The target was a polymerase beta nucleotidyltransferase domain-containing protein from Flavobacterium.

Target sequence: MFGIYPKSYKEILNIIDSCQSINEVIIYGSRAKGNYKEGSDIDITLLGEISKEDFSKLWHNLDDSYIPYKFDISIYNNLKSESLIEHIKRVGKTLYKRKY

Starting nanobody, numbered sequentially along the chain: EVQLVESGGGVVQPGRSLRLSCAASGFTDWFDIDHWVRQAPGKGLEWIGNILDGVPPKYNPSLKSLVTISRDDSTNTLYLQMNSLRAEDTAIYYCARTYDHYSVRRDDPEYFDSWGKGTLVTVSS

In silico complex, binder last:
């Protein structure tokens, strides 16, 4: 999925799932479009009323992992760039959605 | 905009300890991740560690026993304690902050939102 190794993909989802205030994660950029290169970032934006504790947990656990990808993380509701928001709306794909 | 100013560098004898400071202005951002990085003469950047709220500080495994990172919220100041200094610890030491583009990367200037200008530490007898 999105050019991400299966083990890494599962680990990413497990880390996100552990962060209860994150309701949904959207992947965008080249990995969502399908024109990625091996070194392309995993560009993700977080939906929900994200707590600082959960943001810290997500960032730290990705940084502490052996996942061989570079991440760019944002909170969707904090984004200021209209062009980025339009890009995400146009090409963004659900990476994770929390079940109730 | 966040500004970072390091201090506390200088010439120190091998085996001694040194505490560097990084004064931050603009600490009102939603979430701050602070880093220490160093660059020895003729070498690339070496990540020392980071600190963020909610987790213990994290360190480069090769430096873990020699360094301690702390942050004082009341003075908006980041600290690096270094012990048992060796000649190979001679470097320019930088503090850096991520507060806008939350890239998960180490020791690359492109991935930190602000950098200090650095403070030189020379370990020499």
């Amino acid at each position: 999925m999105f050019g991400i190794y299966p083990k890494s993909y599962k680990e990413i989802l497990n880390i996100i799932d552990s962060c209860q205030s994150i309701n949904e994660v959207i992947i965008y950029g080249s990995r969502a479009k399908g024109n990625y290169k091996e070194g392309s970032d995993i560009d993700i934006t977080l939906l929900g009323e994200i707590s600082k504790e959960d943001f810290s947990k997500l960032w730290h656990n990705l940084d502490d992992s052996y996942i061989p990808y570079k991440f760019d993380i944002s909170i969707y509701n904090n984004l200021k760039s209209e062009s980025l928001i339009e890009h995400i709306k146009r090409v963004g794909k659900t990476l994770y959605k929390r079940k109730y | 905009e966040v500004q970072l100013v390091e201090s506390g560098g200088g010439v120190v004898q091998p085996g001694r300890s040194l505490r560097l400071s990084c004064a931050a202005s603009g600490f009102t951002d939603w979430f701050d991740i602070d880093h220490w990085v160093r660059q020895a003469p003729g070498k690339g950047l070496e990540w020392i560690g980071n600190i963020l709220d909610g987790v213990p500080p994290k360190y480069n495994p090769s430096l873990k026993s020699l360094v301690t990172i702390s942050r004082d919220d009341s003075t908006n100041t980041l600290y690096l304690q270094m012990n048992s200094l060796r000649a190979e610890d001679t470097a320019i030491y930088y503090c850096a902050r991520t507060y806008d583009h939350y890239s998960v990367r180490r020791d690359d200037p492109e991935y930190f939102d602000s950098w200090g200008k650095g403070t030189l530490v020379t370990v020499s007898s």

All structures and binding effects were computed with a model, not measured.

The first mutant, W30K in CDR1, was predicted to diminish binding. The tryptophan had rested against target S51, K52, F55 and I75, with a backbone hydrogen bond to K52. The lysine only grazed target I50 and K52, and the binder shifted. Lost aromatic packing probably outweighed the contacts gained elsewhere. The starting sequence remained the working design.

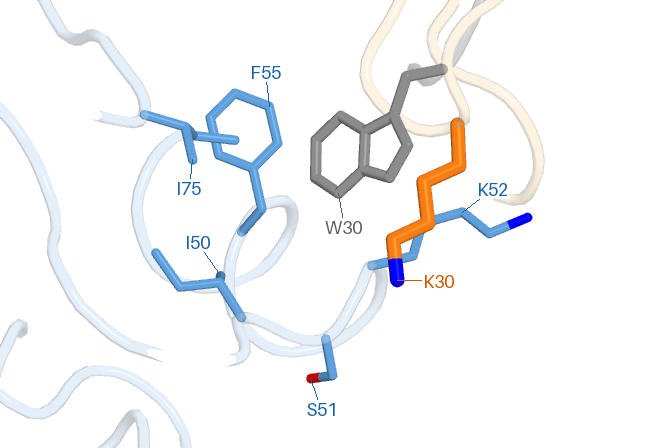
W30K near target K52, F55 and I75, with the old side chain gray, the new one orange and target residues blue. The close-ups each come from a single predicted structure, whose polar contacts are dashed; some don't hold up in repeat predictions, and the text doesn't count them.

With I33F, predicted affinity fell sharply. Binder I33 had lain against target W59, and the mutant could not be placed reliably. A rigid ring may have fitted poorly there.

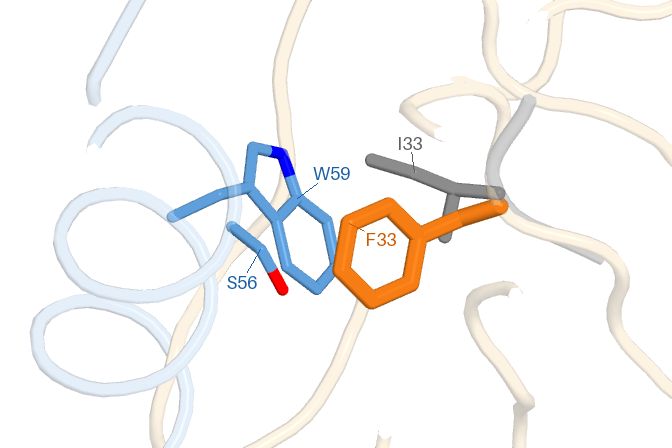
I33F overlaid on the working design's pose, beside target S56 and W59.

The combination F31L, L52D, Y102V and V104Y was predicted to be strongly deleterious. All four original residues had made packing contacts, with binder V104 nestled among target W59, L62, D63, F71 and I73. Altering size and charge along this largely nonpolar surface plausibly spoiled the fit, but no dependable structure emerged and no change was isolated.

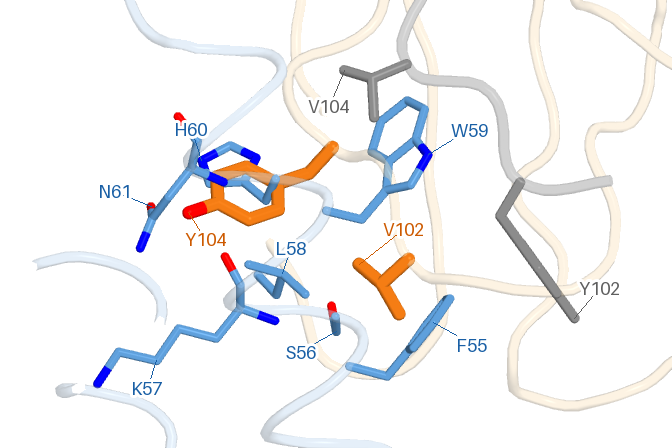
V104Y and Y102V overlaid on the working design's pose, near target F55 and W59.

Together, G54L, D100E, Y102F and S103R were predicted to boost binding. Binder L54 reached target E53, and E100 hydrogen-bonded to the backbone of target K80, whereas the shorter aspartate had lacked a steady partner. Binder F102 kept the packing against target F55 and I73 and the backbone pairing with I73, suggesting that the hydroxyl was dispensable. Binder R103 retained the backbone hydrogen bond to target W59. The pose shifted, adding a salt bridge from binder D53 to target K52. No single change could be credited, and all four entered the working design.

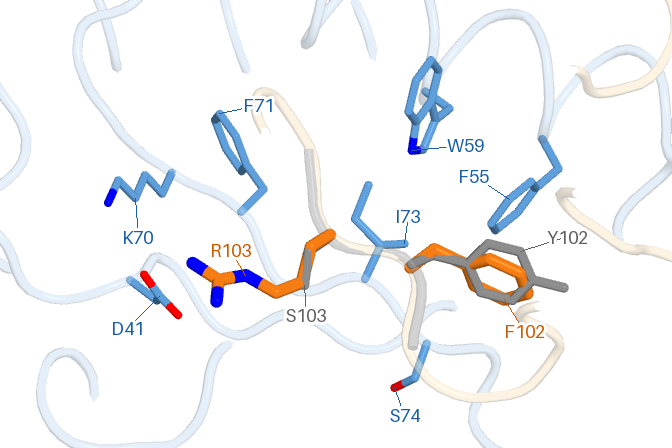
Y102F and S103R with target F55, W59 and I73.

Predicted binding was much weaker for W30H, V55Y, F102Y and V104W. Binder V55 had contacted target S56 and H60, while V104 had filled its nonpolar site and paired backbones with target F71. Large rings may have crowded these valine sites, although the mutant gave no reliable complex to inspect.

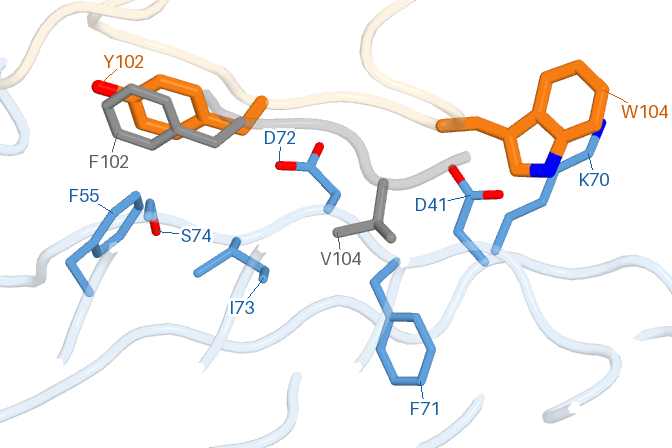
V104W and F102Y overlaid on the working design's pose, near target F55, F71 and I73.

I33M was predicted to be neutral. Methionine lay against target W59 just as isoleucine had, so a flexible nonpolar chain seemed acceptable where phenylalanine had not been. The working design kept I33.

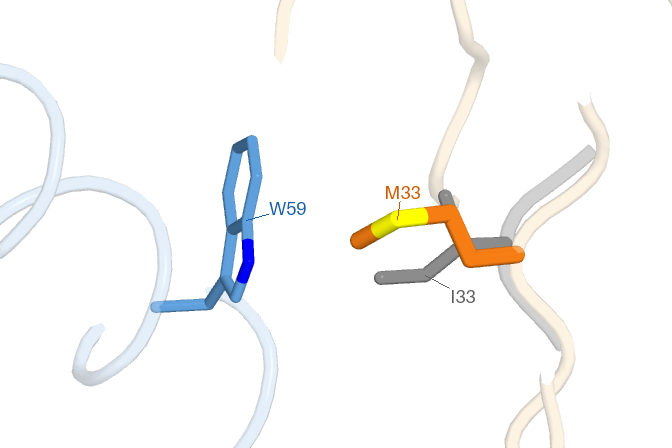
I33M beside target W59.

P56I in CDR2 was far inferior by the score. Both residues merely brushed target H60, so their own contacts offered no explanation. Nearby, binder D53 lost its bonds to target K52 and S56, and binder L54 left target E53, though other contacts formed. Proline's constrained backbone may have held the loop in a useful shape.

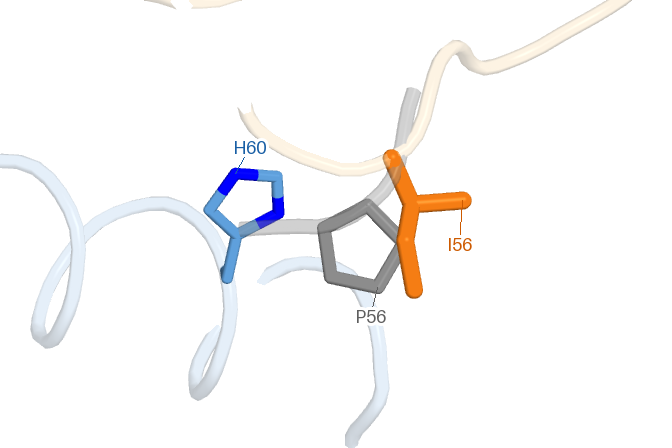
P56I beside target H60.

Predicted affinity fell with F31D. The phenylalanine had packed against target K52 and F55, whereas aspartate made only glancing contact with target F55, I75 and N78. Binder L52 also lost contact with target S56. A short, charged side chain was probably a poor cover for this nonpolar patch.

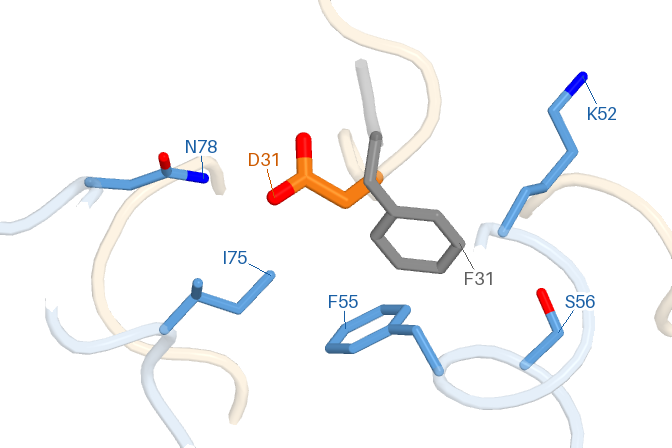
F31D with target K52, F55, I75 and N78.

The mutant carrying I33V, N50Y, E100N and R103N was predicted to diminish binding greatly. Binder V33 still met target W59, and Y50 added hydrogen bonds to target W59 and D63. However, N100 lost the bond to the backbone of target K80, and N103 lost the backbone bond to target W59. These CDR3 losses may have outweighed the gains, but the changes were not separated.

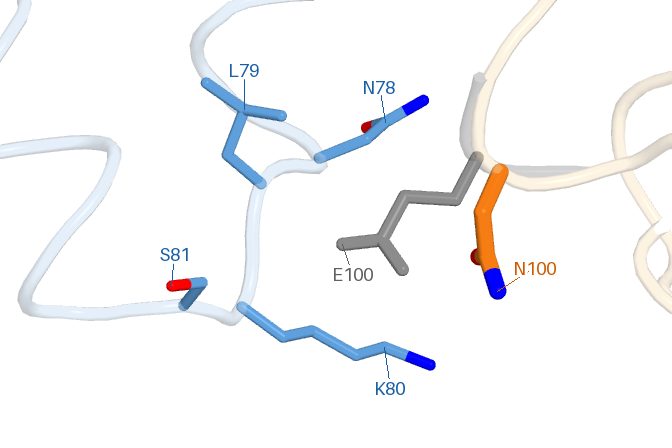
E100N near target N78, L79, K80 and S81.

D53Q made predicted binding weaker. Glutamine preserved the backbone hydrogen bond to target S56 but, being uncharged, could not keep the salt bridge to target K52. This pointed to a benefit from negative charge at binder position 53.

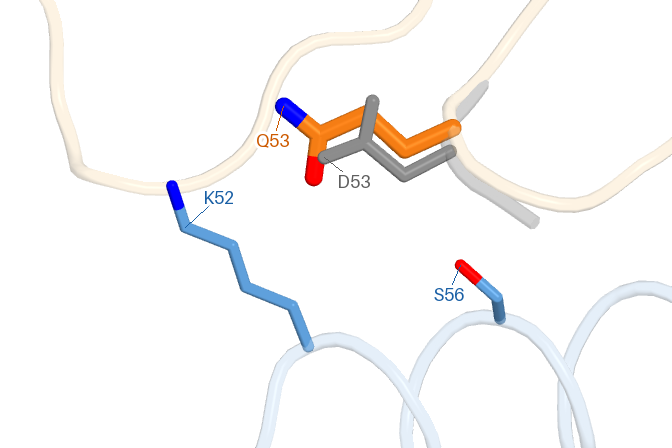
D53Q with target K52 and S56.

Combining W30Y, F31K, L52Q and H101N was predicted to be highly deleterious. Binder W30 had been only loosely engaged, but F31 had leaned on target K52 and F55, binder L52 on target S56 and W59, and binder H101 had hydrogen-bonded to target D72. The mutant's placement was uncertain. Polar replacements for nonpolar side chains were a possible cause, consistent with F31D.

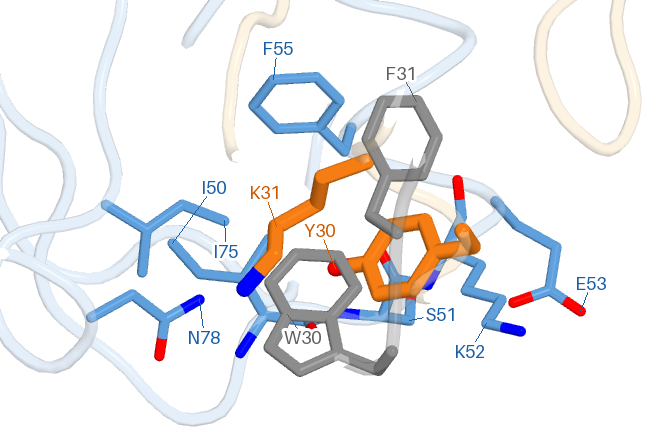
W30Y and F31K overlaid on the working design's pose, near target K52, F55 and I75.

With D29V, I33W, L54H and R105K, predicted affinity fell steeply. Binder V29 scarcely reached the target, W33 spread across target F55, W59 and H60, and K105 hydrogen-bonded to the backbone of target L62, D63 and S65. Meanwhile CDR2 lost several holds: H54 had no steady partner, and binder L52, D53 and V55 gave up contacts with target W59, S56 and H60, respectively. A ring at binder position 33 may again have been unfavorable, though it could not be blamed alone.

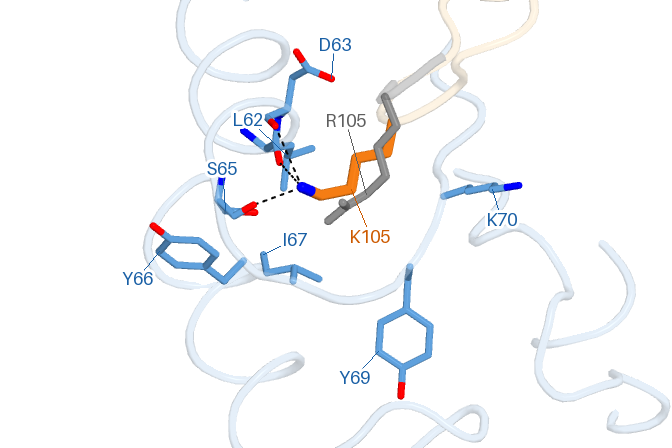
R105K with target L62, D63, S65, I67 and K70.

W30K, now made on the working design containing G54L, D100E, Y102F and S103R, was predicted to boost binding. Here the tryptophan had only skimmed the target. Lysine hydrogen-bonded to the backbone of target I50 and lay along target K52, which binder L54 also reached. The contrast with the first mutant probably reflected the shifted pose: there lysine had replaced a well-packed ring, while here there was little to lose. K30 was carried forward.

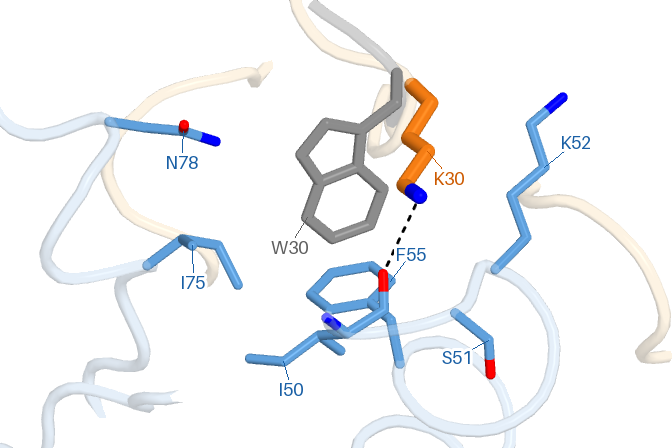
W30K with target I50, K52, I75 and N78.

R106S left predicted binding about the same. Arginine had formed a salt bridge with target D41 while lying against the like-charged target K70, and serine made no lasting contact. Removing attraction and repulsion together may have balanced out. R106 stayed in the working design.

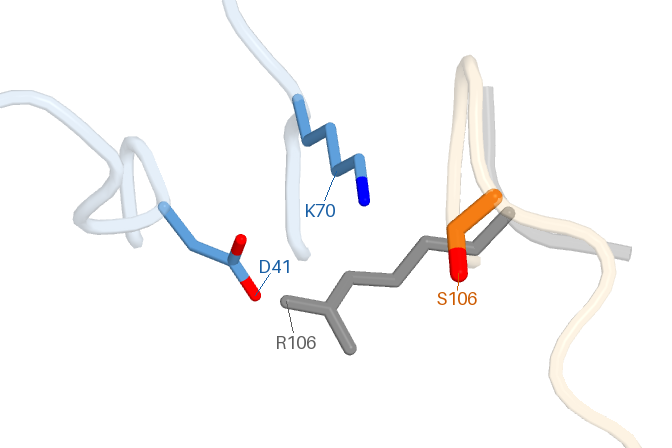
R106S with target D41 and K70.

D32Y was superior by the score. Neither residue made steady contact with the target, and packing was lost between binder I33 and target F55 and between binder L54 and target K52. The contacts therefore did not explain the gain. Y32 joined the working design.

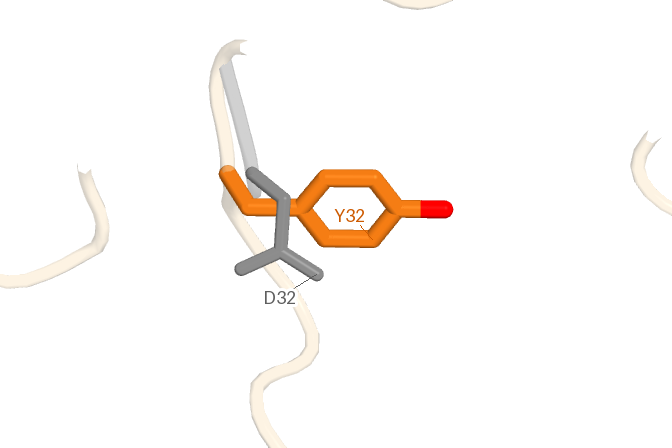
D32Y, with no target residue close enough to be drawn.

For K30W, F102Y, R105N and D107Y, predicted binding was far weaker. Binder W30 packed broadly but lacked lysine's hydrogen bond, and its neighbor F31 lost contact with target I50, S51 and I75, suggesting that the rings competed for one patch. Binder Y102 matched the phenylalanine's contacts. Binder R105 had hydrogen-bonded to the backbone of target L62, D63, S65 and I67, whereas the shorter asparagine made a sparser network with target D63 and Y69. A new hydrogen bond from binder Y107 to target D63 apparently did not compensate. The individual effects were unresolved, and none of these changes was kept.

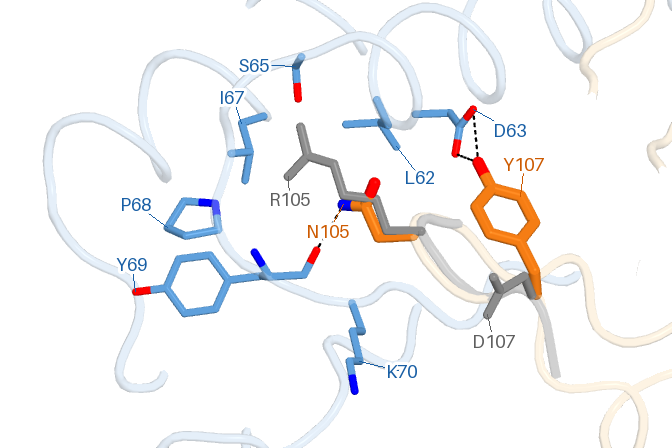
R105N and D107Y with target L62, D63, S65, I67 and Y69.

The best design overall carried W30K, D32Y, G54L, D100E, Y102F and S103R. Its predicted binding was far stronger than that of the starting nanobody, and its interface was modelled with confidence.

Final sequence: EVQLVESGGGVVQPGRSLRLSCAASGFTDKFYIDHWVRQAPGKGLEWIGNILDLVPPKYNPSLKSLVTISRDDSTNTLYLQMNSLRAEDTAIYYCARTYEHFRVRRDDPEYFDSWGKGTLVTVSS

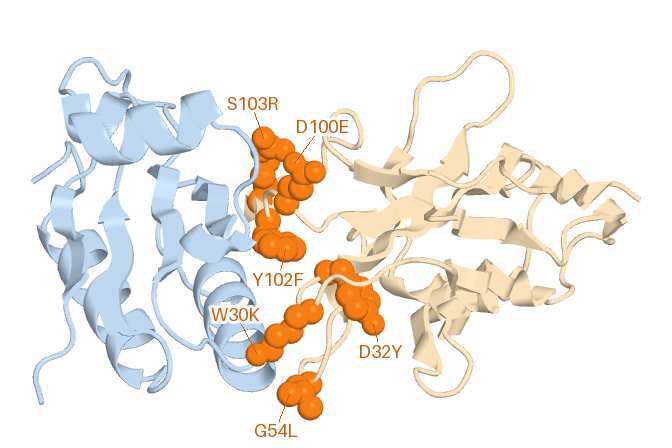
The final complex, with the target pale blue, the binder pale orange and side chains that differ from the start as orange spheres.

Overall, the predictions favored a binder that covered the nonpolar surface around target F55, W59, F71, I73 and I75. On the binder, that meant phenylalanine at 31 and 102, isoleucine or methionine at 33, leucine at 52 and compact valines at 55 and 104, with residues 102 and 104 pairing backbones with the target strand. Around this core, the favored design placed an acid at 53 against target K52, K58 against target D63, H101 against target D72, and the long hydrogen-bond donor R105 along the backbone of target L62 to I67. Lysine at binder position 30 was favored only once tryptophan had lost its packing, and tyrosine at 32 for no evident reason.

The predictions argued against phenylalanine at binder position 33, aspartate at 31, removing the charge at 53 and exchanging P56 for isoleucine. Large rings at 104 also looked unfavorable, although they were tried only alongside other changes.